# Reading a minibinder's interface with ArsN2

The target was ArsN2, an arsenic resistance N-acetyltransferase from Niveibacterium, possibly represented here by a single domain. The site in question comprised strands near its N terminus and the neighbouring helices.

Target sequence: MNTLSIRRANAQDWPAVAALLARNKLPRDGAEAHIDDFFVATLDGGIIGIAGTEMRGSVALLRSVSIDAAHQNGGLGSRLVRHVLADAAARGVQDIYLLTTGAADYFPRLGFAVARREDVPTALLASAEFQGACPCSAKLMHRRLGNAQAKPRIADAVNT

Starting minibinder, 63 residues: VEESVRELIEEYEVSVEREGPYLWLVGFRIDGDPFELELPAENEEEMFRVFRRELERILEERR

Co-folded model of the target and the binder:
């Protein structure tokens, strides 16, 4: 039985996370310092997906959304990102941003819209992604998270 | 409603969504940390039996 799970990442996950990012040609710069704000998808204990944030007060940068090539069907990336967004909202993040070079059709399904690069919050400029890890041609996208009330995924659906 | 299932849901803040005919997404929390499992099951009763088994394994690993 192959059990897929999603959980918060920890420092022990970093070697596997770094390898996944490298295989998918994504920047690792600055990500390790924020590993506790990342989530991993595992299959039989092996890490097959990652997504996380750099939280900077009420704003955050979504980064490192990556799924192992063999598992890139079926919405796993969206599930990881939804976990990340829910966690960020619960911790007081109101606005979340990302940089992307080729996923402009993907992130709108998750509520993101293109934003002008000049509108990036100053707090995010400290991120390695803005200091050279991502190309200057990457598009800035933004989503407002609105409130800190994450909808509980409790048994209301089970009891109906 | 089974009492042991209700207690499980409350203790671990369990949420359940059906993703396909035999595929369930089960979200829960341990000490505030969120988790999600993708579980194969034919029905809700089986899903909770599988969930209990997997939760026990996770709890053992964290001890």

Every structure and every shift in binding came from computation, not from experiment. Each mutant was built on the running best and compared with it. At the outset, that was a design with no reliable modelled placement on the target.

## 1. Position 48

We began with F to I at position 48, in the binder's second helix, where no target contact could be assigned. Predicted binding was weaker. The mutant had no settled placement either, so contacts offered no explanation.

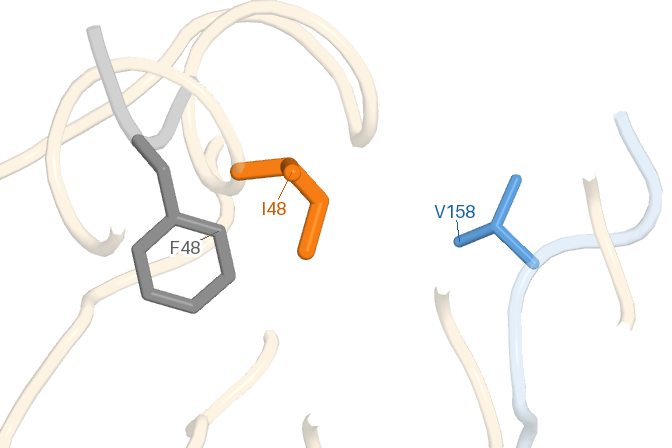
F to I at position 48 near target V158, with the old side chain gray, the new one orange and target residues blue. In every panel, a dashed line is a polar contact in that particular model; the text follows the consensus of the predictions, so the two can differ.

## 2. Positions 15, 44 and 54

This mutant combined S to Y at position 15, in the first strand, with E to L at position 44 and E to Q at position 54, in the second helix. None had a known partner. It was a poorer predicted binder, still without a dependable pose, and no single substitution could be blamed.

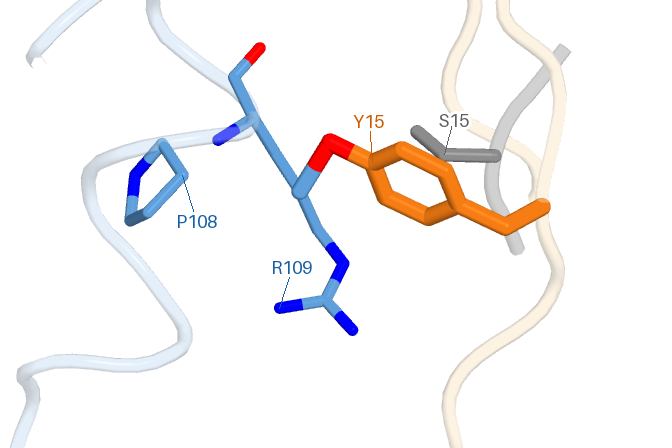
S to Y at position 15 near target P108 and R109, with the old binder laid onto the new pose.

## 3. Positions 14, 15 and 33

Next came V to A at position 14, in a loop, S to F at position 15, and D to R at position 33, in the third strand. Their original contacts were likewise unknown. Predicted binding weakened, and the placement remained too uncertain to say why.

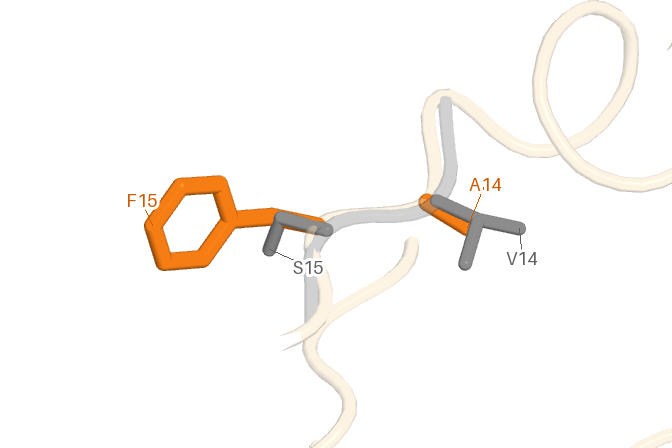
S to F at position 15 and V to A at position 14, with the old binder laid onto the new pose and no target residue close enough to draw.

## 4. Position 38

Also in the third strand, E to Q at position 38 removed a charge from a residue with no established partner. Predicted binding was stronger, and this became the running best.

A credible pose appeared. Binder Q38 packed against target L4, formed a backbone-to-backbone hydrogen bond with it, and hydrogen-bonded to target R79. The backbone bond suggested pairing between strands, and a neutral amide may have been easier than a carboxylate to settle beside a leucine.

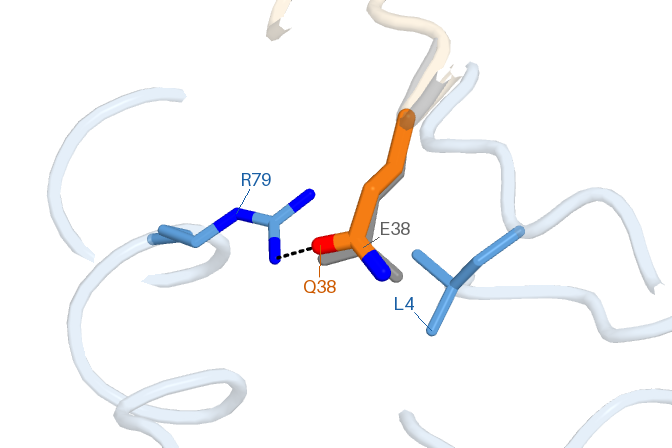
E to Q at position 38, with target L4 and R79.

## 5. Position 36

Here the substitution was E to L at position 36. Binder E36 had paired its backbone with target I6, rested against I6 and H83, hydrogen-bonded to H83, and formed salt bridges with R79 and R153. The mutant was a poorer predicted binder. Its pose became uncertain, plausibly because leucine could not replace those polar side-chain links in this background.

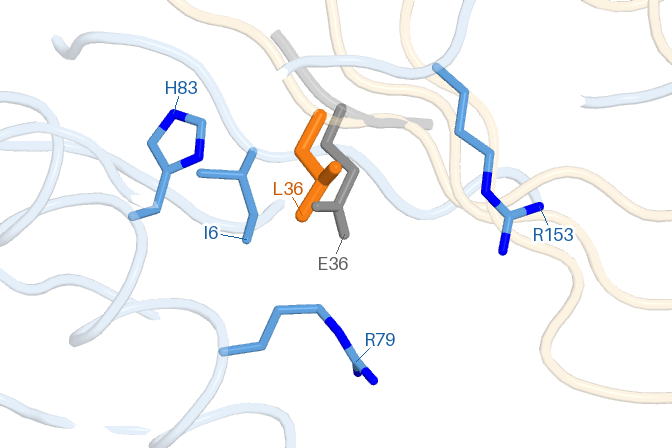
E to L at position 36, with target I6, R79, H83 and R153.

## 6. Positions 27, 35 and 36

E to L at position 36 returned, with G to R at position 27, in the second strand, and F to Y at position 35, in the third. Binder G27 had only grazed target R153, F35 had leaned on target R7, and E36 had held the network just described. Predicted binding strengthened, and all three were carried forward.

The pose shifted. Binder L36 kept the backbone bond to target I6 and packed on I6 and R79, while Y35 stayed against R7. Binder E19 gained a salt bridge to target R79, although binder R27 brought a like charge near that same arginine. The gain belonged to the combination: a substitution's effect evidently depended on its company.

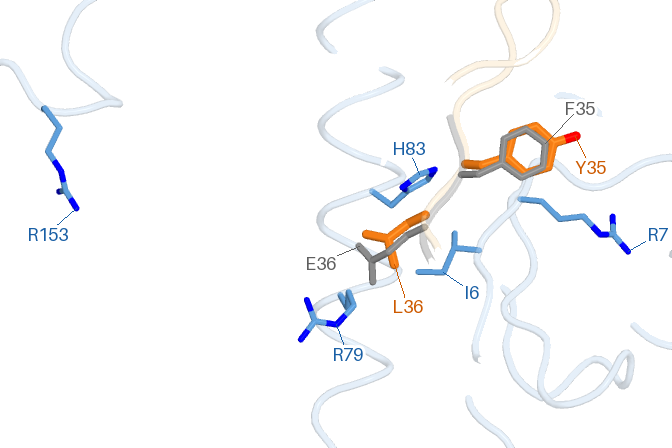
E to L at position 36 and F to Y at position 35, with target I6, R7, R79, H83 and R153.

## 7. Position 34

P to G at position 34 removed a third-strand proline that had nestled against target F39 and D87. Predicted binding was far weaker. No reliable pose survived, probably because glycine offered neither the ring's packing surface nor its backbone rigidity.

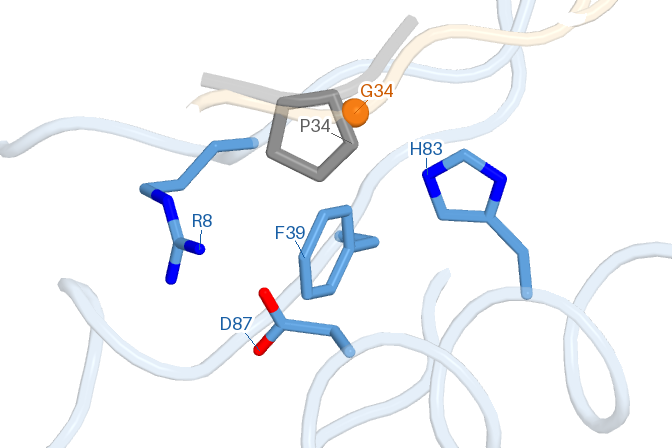
P to G at position 34, with target R8, F39, H83 and D87.

## 8. Position 35

Y to E at position 35 put an acid in place of the ring lying on target R7. This was a much poorer predicted binder, with no trustworthy placement. Opposite charge was apparently no substitute for a broad aromatic face against the arginine.

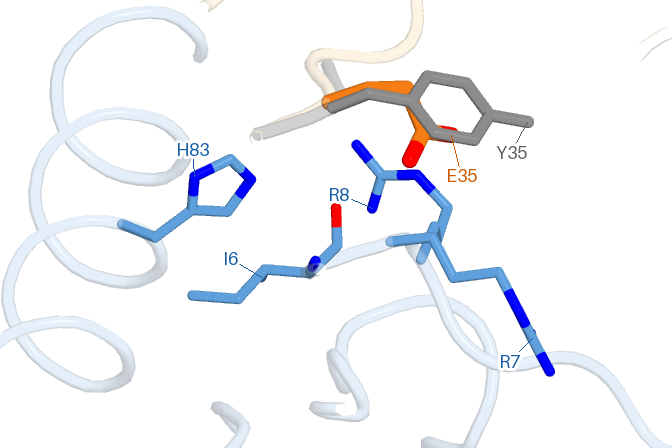
Y to E at position 35, laid onto the earlier design's pose, with target I6, R7, R8 and H83.

## 9. Position 33

With D to N at position 33, the binder's salt-bridge partner for target R8 became neutral. Predicted binding came out weaker. N33 still hydrogen-bonded to R8, which suggested that the charge itself had contributed.

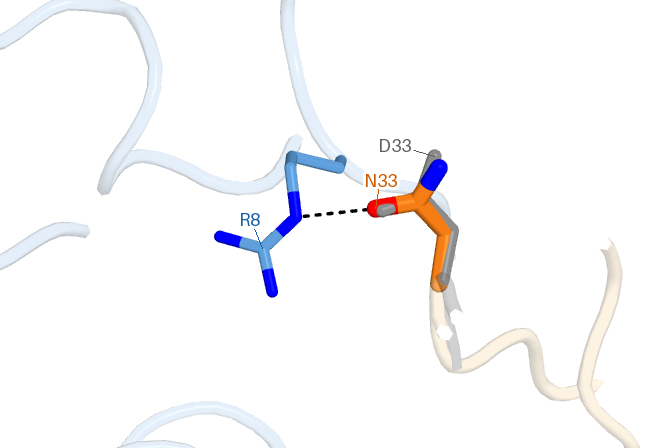
D to N at position 33, with target R8.

## 10. Position 35

Y to F at position 35 took the hydroxyl off the ring resting on target R7. Predicted binding was about the same, and the running best kept tyrosine. Phenylalanine still packed on R7, so the ring seemed to be what counted.

This mutant differed from mutant 5 only by binder R27. That pointed to the arginine as what made L36 workable, though its nearness to a like charge did not explain how.

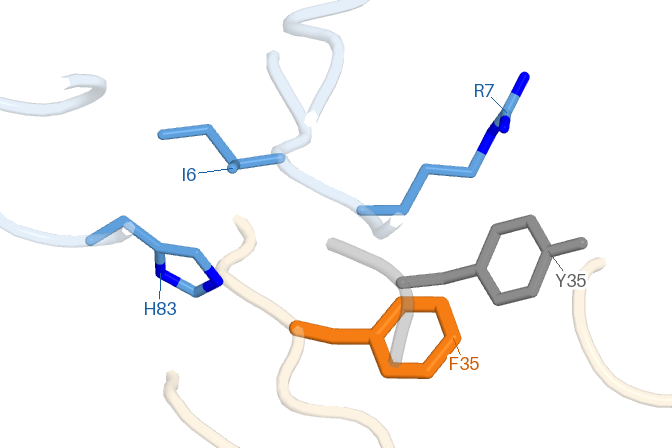
Y to F at position 35, with target I6, R7 and H83.

## 11. Position 34

P to A at position 34 left a methyl group where the ring had met target F39 and D87. Binding was predicted to be much weaker. Binder A34 made a backbone hydrogen bond to target H83 but lost the packing. As with glycine, proline's shape and stiffness appeared hard to replace.

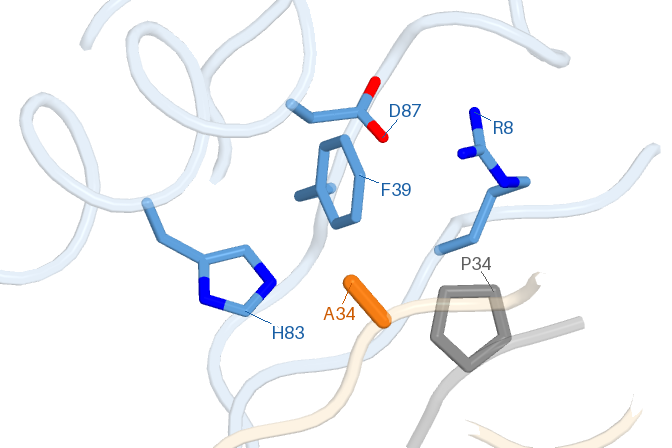
P to A at position 34, with target R8, F39, H83 and D87.

## 12. Position 19

In the first strand, E to A at position 19 removed an acid that had bridged to target R79. Predicted binding hardly changed, and E19 stayed. Alanine made no lasting contact, but the pose moved and binder P34 gained packing on target H83. Either the bridge was worth little or the rearrangement compensated.

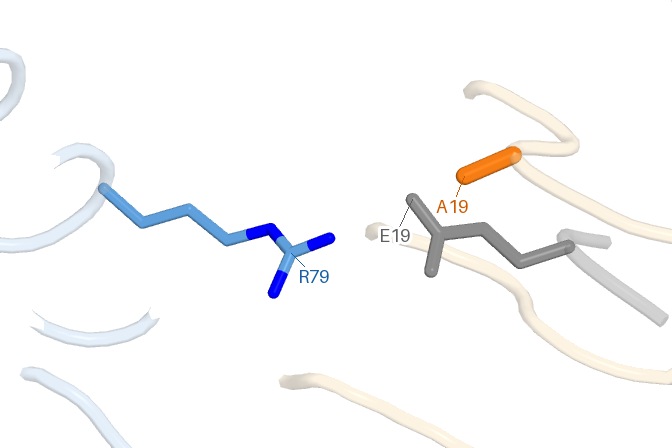
E to A at position 19, with target R79.

## 13. Positions 35, 36 and 54

This mutant carried Y to P at position 35, L to R at position 36 and E to R at position 54. Binder Y35 had touched target R7, L36 had engaged I6 and R79, and E54 had packed on T3. The result was a far poorer predicted binder, lacking a dependable pose. Proline may have distorted the pairing strand, and R36 may have repelled target R79, but the effects could not be separated.

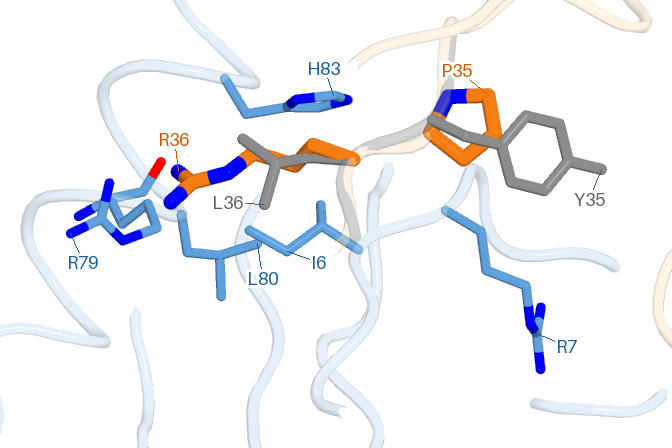
L to R at position 36 and Y to P at position 35, laid onto the earlier design's pose, with target I6, R7, R79, L80 and H83.

## 14. Position 53

R to Y at position 53 replaced a second-helix residue that had merely brushed target M1. Predicted binding was far weaker. The placement became uncertain, a loss that so faint a contact did not account for.

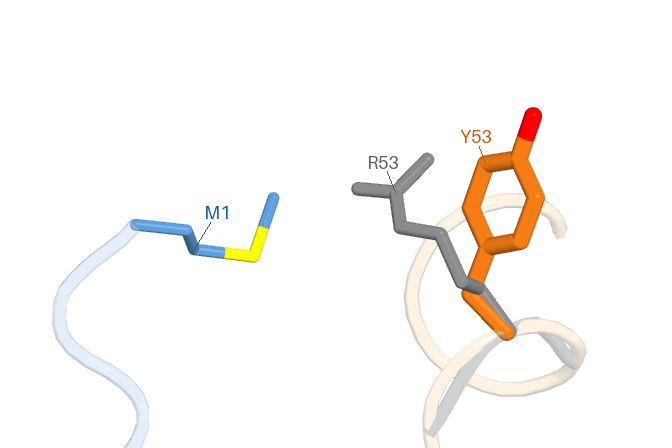
R to Y at position 53, laid onto the earlier design's pose, with target M1.

## 15. Position 25

In the second strand, L to V at position 25 shortened a side chain packed against target R79. The mutant was a better predicted binder and became the running best. Valine scarcely reached R79. Perhaps it relieved crowding, or its branched shape suited the strand.

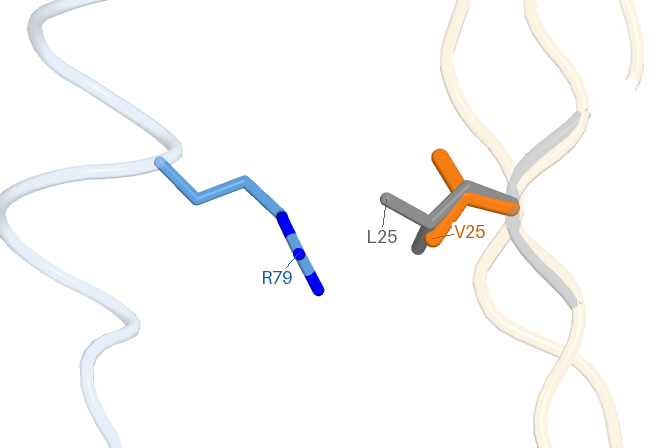
L to V at position 25 beside target R79, with the old binder laid onto the new pose.

## 16. Position 22

Y to N at position 22 altered a loop residue with no persistent target contact. Predicted binding grew stronger, and the substitution was kept. Asparagine had no regular partner either, but binder I9, in the first helix, gained packing on target I154. The effect was presumably indirect, perhaps through asparagine's ease in turns.

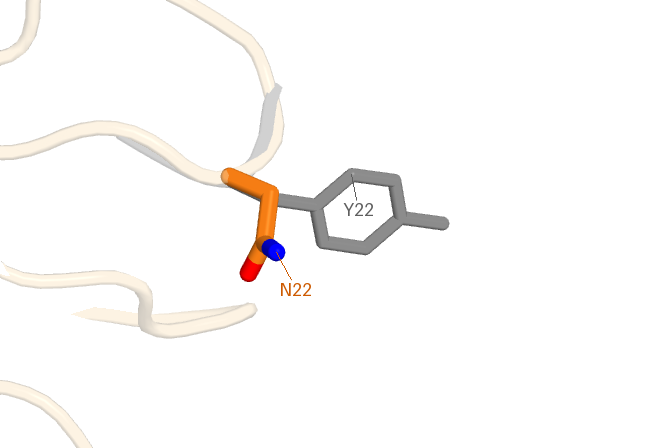
Y to N at position 22, with no target residue close enough to draw.

## 17. Position 52

R to K at position 52 exchanged a second-helix residue that had made no sustained target contact. Predicted binding was essentially unchanged, and arginine stayed. Lysine also had no steady partner, consistent with a conservative swap outside the interface.

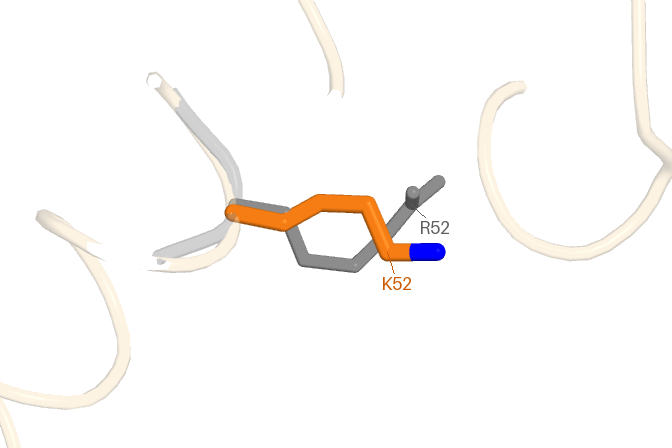
R to K at position 52, with no target residue close enough to draw.

## What the predictions favored

The overall best was mutant 16, a far better predicted binder than the start, with a confidently modelled interface. It carried N22, V25, R27, Y35, L36 and Q38.

Final sequence: VEESVRELIEEYEVSVEREGPNLWVVRFRIDGDPYLLQLPAENEEEMFRVFRRELERILEERR

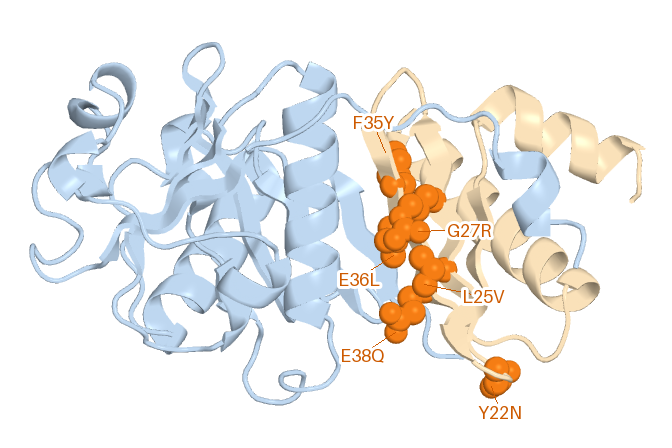
The final complex, with the target pale blue, the binder pale orange and side chains that differ from the start as orange spheres.

The predictions favored a binder strand laid along the target's N-terminal strand, with the backbones of binder L36 and Q38 bonded to target I6 and L4. Along it, they favored an acid at 33 for target R8, proline at 34 against F39, H83 and D87, an aromatic ring at 35 on R7, and a neutral amide at 38 reaching R79. Leucine at 36 was favored only in the company of binder R27.

Around that core, binder L37 packed on target T3 and S5, P40 on M1, E54 on T3, and I9 on I154 and V158, though none was tested alone. Valine at 25 and asparagine at 22 helped, while the salt bridge from binder E19 appeared dispensable. The predictions argued against shrinking P34, neutralizing D33, replacing the ring at 35 with an acid, or putting tyrosine at 53.